Researcher: The target is an acyltransferase from Verrucomicrobiota, possibly just one domain of it, and the starting design is a 94-residue minibinder.

Target: MSNVKADRHVKGDWWPHPIPPNVKFGEGFYCESAQIFRHLRSTKRRAVVIGDHVSCYAGCSFSVGENGQCTIGDFTLLNGALIMAEDKIDGRR

Starting design: SRRSERGRLVGEETFEAEGRRYSARLYYDEDTGQYELEIRDENGRPHLTLVIGNVSRSDALNIVIRFYREQRIPRPFGRIILRILLRMLRRYRQ

How does it sit?

Modeller: All structures and outcomes here are computed, not measured. The binder's fourth strand pairs with the target, T49, V51 and G53 making backbone hydrogen bonds to target F75, L77 and N79. Binder L48 and L50 rest on target L77, and binder Q34 bonds to the backbone of target L82. From the first helix and following loop, R66, F67, E70 and R72 surround target Y57, with R66 also forming a salt bridge to target E32.

Researcher: What does R2Y+I63V do?

Modeller: It is predicted to bind more tightly and becomes the reference, the design to beat. Binder Y2, in a loop, grazes target C70 and T71, where arginine grazed only T71. In the helix, the smaller V63 still meets target N79. These small differences don't explain the gain.

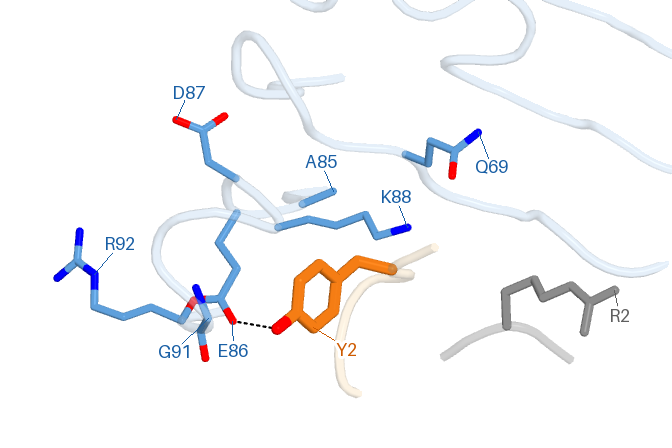
R2Y near target Q69, D87 and K88, with the old binder overlaid on the new pose; old side chains are gray, new ones orange and target residues blue. Throughout, dashed lines are the polar contacts of just the one model drawn; a bond that most other predictions lack is treated as absent in the text.

Researcher: And F67M+R72V?

Modeller: A large predicted loss, with no reliable placement of the binder. Both original side chains lay against target Y57 and L77, so removing the ring and the long arginine together probably strips that patch of its cover.

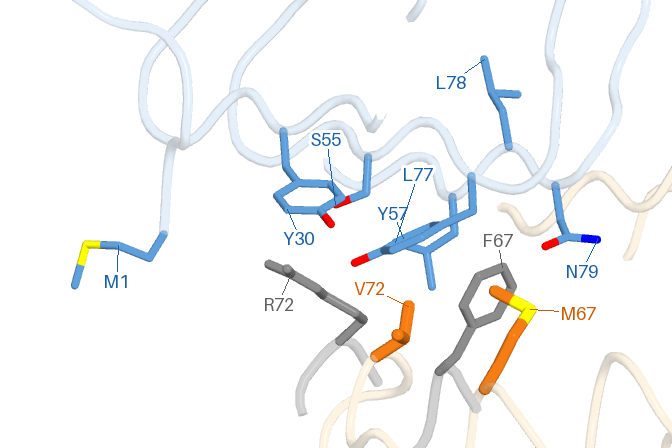
F67M+R72V with target Y30, Y57 and L77.

Researcher: How about D31R+R66S+F67M?

Modeller: It ranks lower. Binder S66 is too short for the salt bridge, and M67 touches target L77 and N79 but leaves Y57. Binder E70 loses that tyrosine too, suggesting the helix contacts depend on one another. Loop position 31 makes no lasting contact either way.

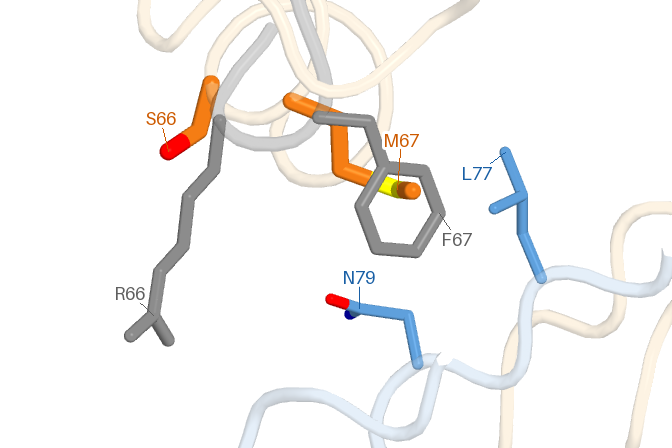
F67M+R66S beside target L77 and N79, with the old binder overlaid on the new pose.

Researcher: What about G53S+R66L+I73N?

Modeller: The model finds it far less likely to bind and cannot place it with confidence. Leucine cannot form a salt bridge, serine may crowd the strand pairing at target N79, and asparagine puts a polar group where isoleucine brushed target L77. Any could contribute.

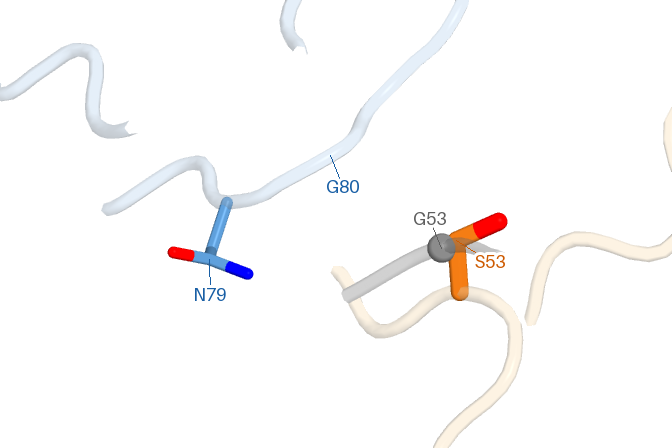
G53S near target N79 and G80, with the variant overlaid on the earlier pose.

Researcher: R66A+I73L?

Modeller: That is expected to hurt badly. Binder L73 skims target L77 as isoleucine did, but A66 reaches neither target E32 nor Y57. Binder E70 and L48 also lose their contacts. The missing arginine is the likelier cause.

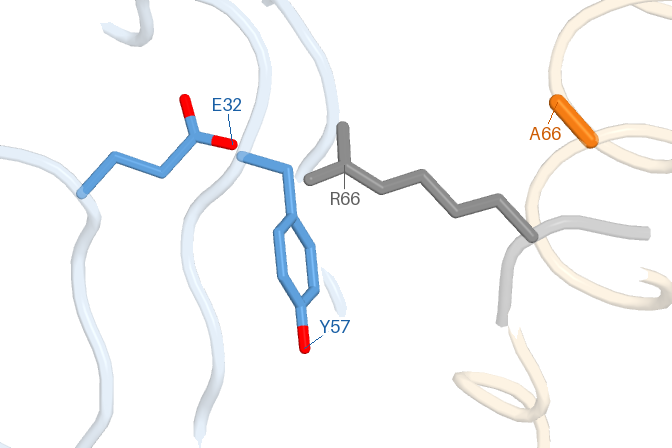
R66A with target E32 and Y57.

Researcher: What happens with E5K+D29N?

Modeller: It ranks about level, so the reference stays. Two negative charges go, from a loop and the second strand, but neither position has a lasting target contact before or after.

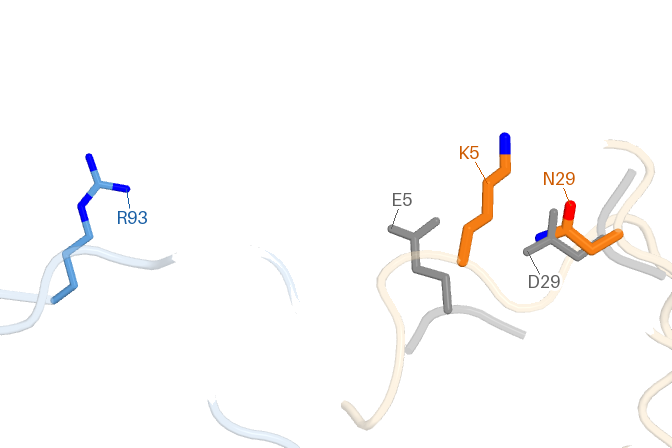
E5K+D29N with target R93.

Researcher: And S4F+N54H?

Modeller: It is predicted to bind more weakly. The new ring at binder loop position 4 finds no stable partner, and H54 loses asparagine's faint contact with target G80. That hardly accounts for the drop.

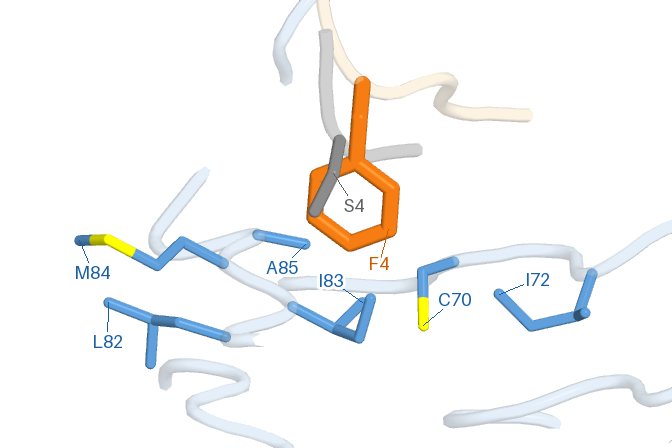
S4F near target C70, I83 and M84.

Researcher: How does I52V+R66M+E70Q fare?

Modeller: It ranks much lower. Binder V52 brushes target N79 as before. Uncharged M66 gives up target E32 and Y57, while Q70 only skims the tyrosine that glutamate hydrogen-bonded. The helix seems to lose its polar anchors.

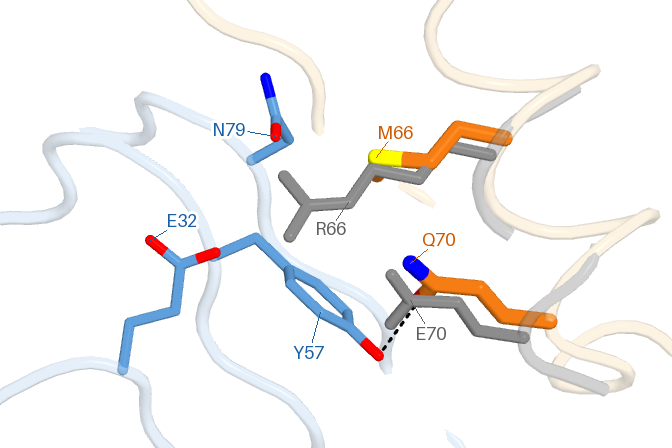
R66M+E70Q with target E32, Y57 and N79.

Researcher: F67H+E70D?

Modeller: The predicted loss is large. The smaller, more polar H67 keeps target L77 but leaves Y57. Binder D70 retains the charge yet scarcely reaches the tyrosine, and R72 loses its hydrogen bond there. Reach and shape may matter more than a similar chemical group.

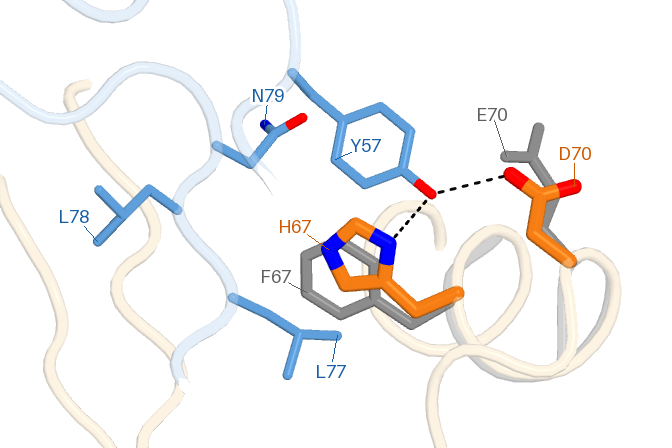
F67H+E70D with target Y57 and L77.

Researcher: What of E5P+D31V?

Modeller: A predicted gain, and both edits enter the reference. Neither loop position holds the target before or after. Proline may stiffen the binder's N-terminal loop, but the contacts at these positions offer no explanation.

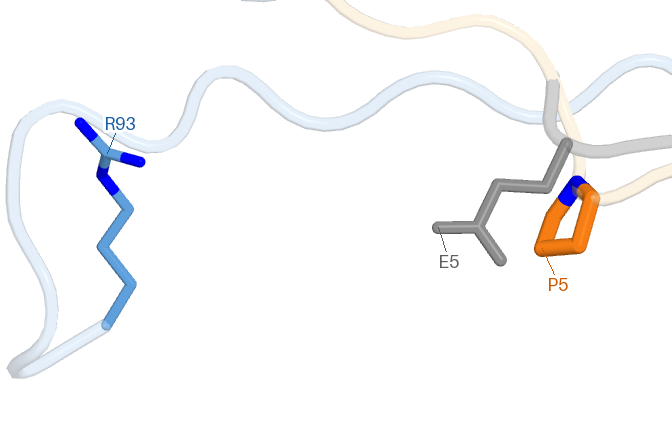
E5P with target R93.

Researcher: And F67Q+R72I?

Modeller: It is far less likely to bind, by the model, and its placement is uncertain. Glutamine lacks the broad nonpolar face that covered target Y57, L77 and N79, and isoleucine lacks arginine's reach and hydrogen bonding. Their separate costs are unknown.

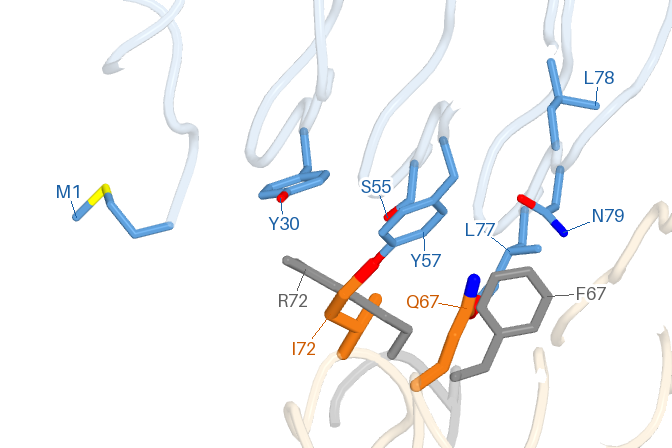
F67Q+R72I with target Y30, Y57 and L77.

Researcher: S4L+V51I?

Modeller: The prediction is essentially unchanged, and neither edit is kept. In this reference, binder S4 bonds to the backbone of target M84; leucine trades that for packing on target I83. Binder I51 preserves the strand pairing and adds target T76 to its contacts.

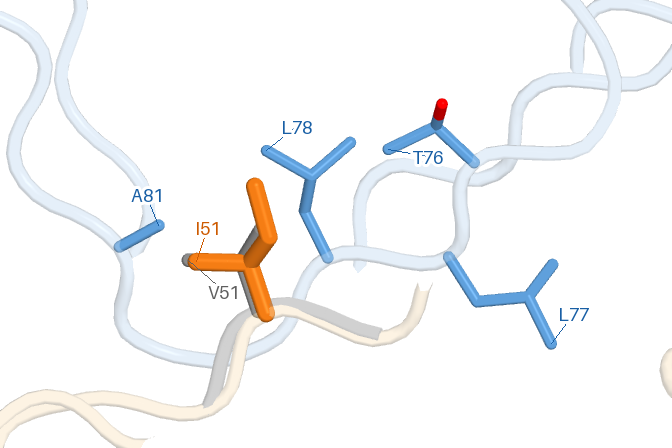
V51I with target T76, L78 and A81.

Researcher: How about Q34N+H47V+E70R?

Modeller: It ranks about the same, so the reference stands. Binder N34 keeps the hydrogen bond to target L82, and V47 grazes target F75 as histidine did. Binder R70 loses the bond to target Y57 but still lies against it, so glutamate seems dispensable here. New packing of binder T32 on target L82 and M84 may compensate.

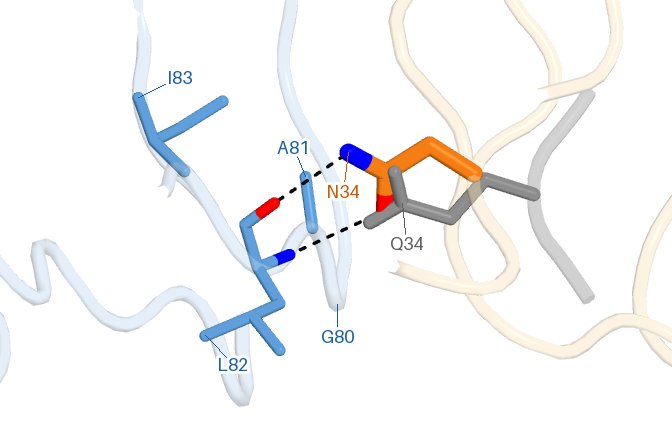
Q34N with target A81 and L82.

Researcher: What does S1D+Y2F+R66Q do?

Modeller: It is predicted to bind much more weakly. Binder position 1 remains marginal. In this reference, Y2 bonds to the backbones of target Q69 and K88, whereas F2 only brushes the area. Neutral Q66 loses target E32 and Y57, and binder E70 again lets go of the tyrosine. Either region could be responsible.

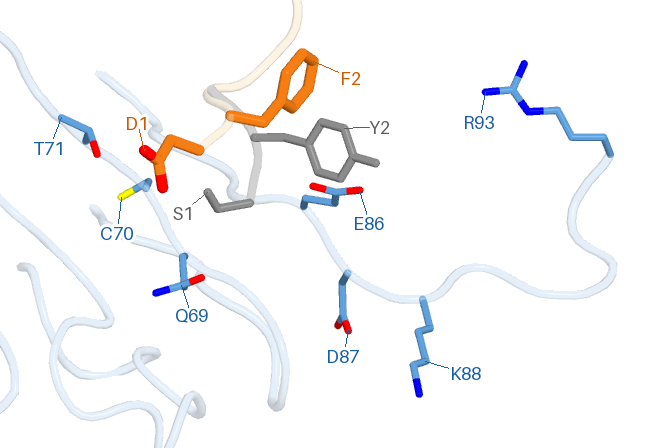
S1D+Y2F near target Q69, D87 and K88.

Researcher: And I52K+E70Q?

Modeller: It ranks far lower. Binder K52 sits more firmly on target N79, but Q70 moves from target Y57 to Y30, and binder R72 loses both tyrosines. Uncovering Y57 probably outweighs the added contact, though either edit might cause the shift.

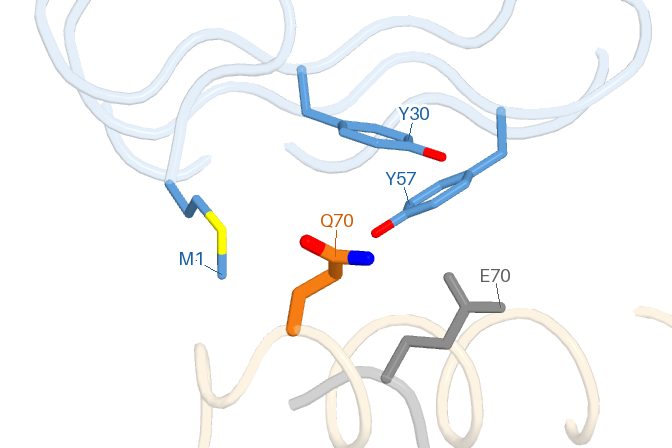
E70Q with target Y30 and Y57.

Researcher: V51L+R66W?

Modeller: That is expected to hurt considerably. Binder L51 keeps valine's contacts. W66 touches target Y57 but cannot form the salt bridge, and binder E70 disengages. Bulk apparently cannot replace arginine's charge.

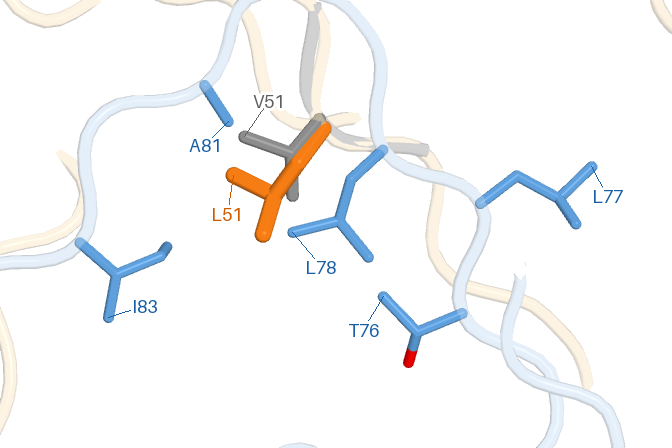
V51L with target L77, L78 and A81.

Researcher: What about L50I+V51I+R79E?

Modeller: It is predicted to bind more tightly and becomes the reference. Binder I50 and I51 keep their predecessors' contacts, while E79, in the second helix, has no lasting one. Beta-branched isoleucine suits strands and may steady this edge, but V51I also appeared in a neutral step, and no edit can be credited alone.

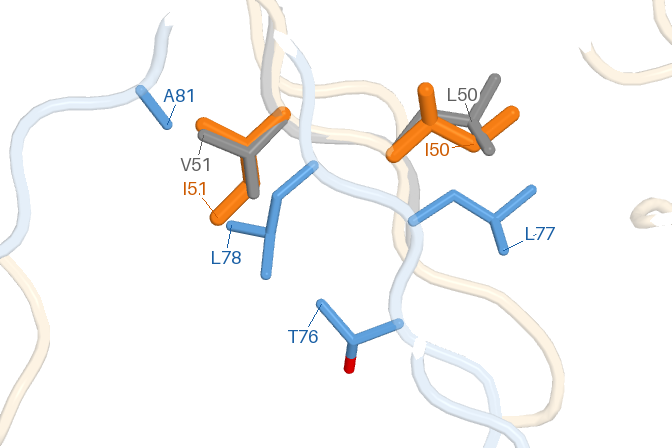
L50I+V51I with target L77, L78 and A81.

Researcher: Which design is best overall?

Modeller: That one, carrying R2Y+E5P+D31V+L50I+V51I+I63V+R79E. It ranks far above the start, with a confidently predicted interface.

Final design: SYRSPRGRLVGEETFEAEGRRYSARLYYDEVTGQYELEIRDENGRPHLTIIIGNVSRSDALNVVIRFYREQRIPRPFGEIILRILLRMLRRYRQ

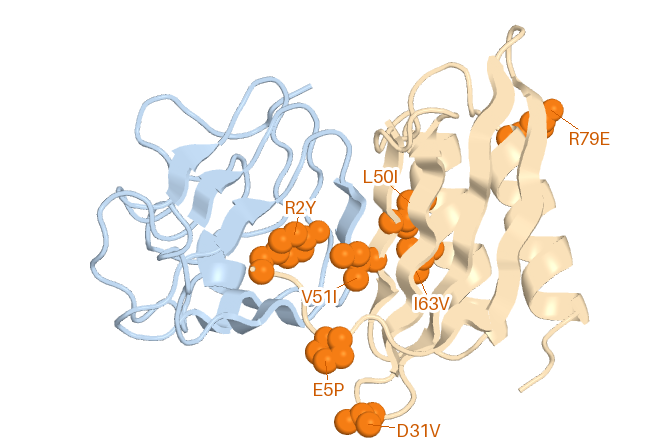
The whole final complex, with the target pale blue, the binder pale orange and side chains that differ from the start as orange spheres.

Researcher: So what does this target want from a binder?

Modeller: The predictions favor a strand, binder 49 to 53, paired with target F75, L77 and N79. Nonpolar side chains at binder 48, 50 and 51 cover target L77, L78 and A81, with isoleucine at 50 and 51 and glycine at 53 in the best design. An amide at binder 34 bonds to the backbone of target L82.

They also favor keeping target Y57 enclosed, using binder R66 with its salt bridge to target E32, aromatic F67, long R72, and glutamate or perhaps arginine at 70. Avoid removing the charge at 66, giving up the phenyl ring at 67, shortening 72, or putting glutamine or aspartate at 70. Every step doing so ranks lower, although each includes other edits. The predicted gains come with conservative interface edits and peripheral changes that leave this cluster in place.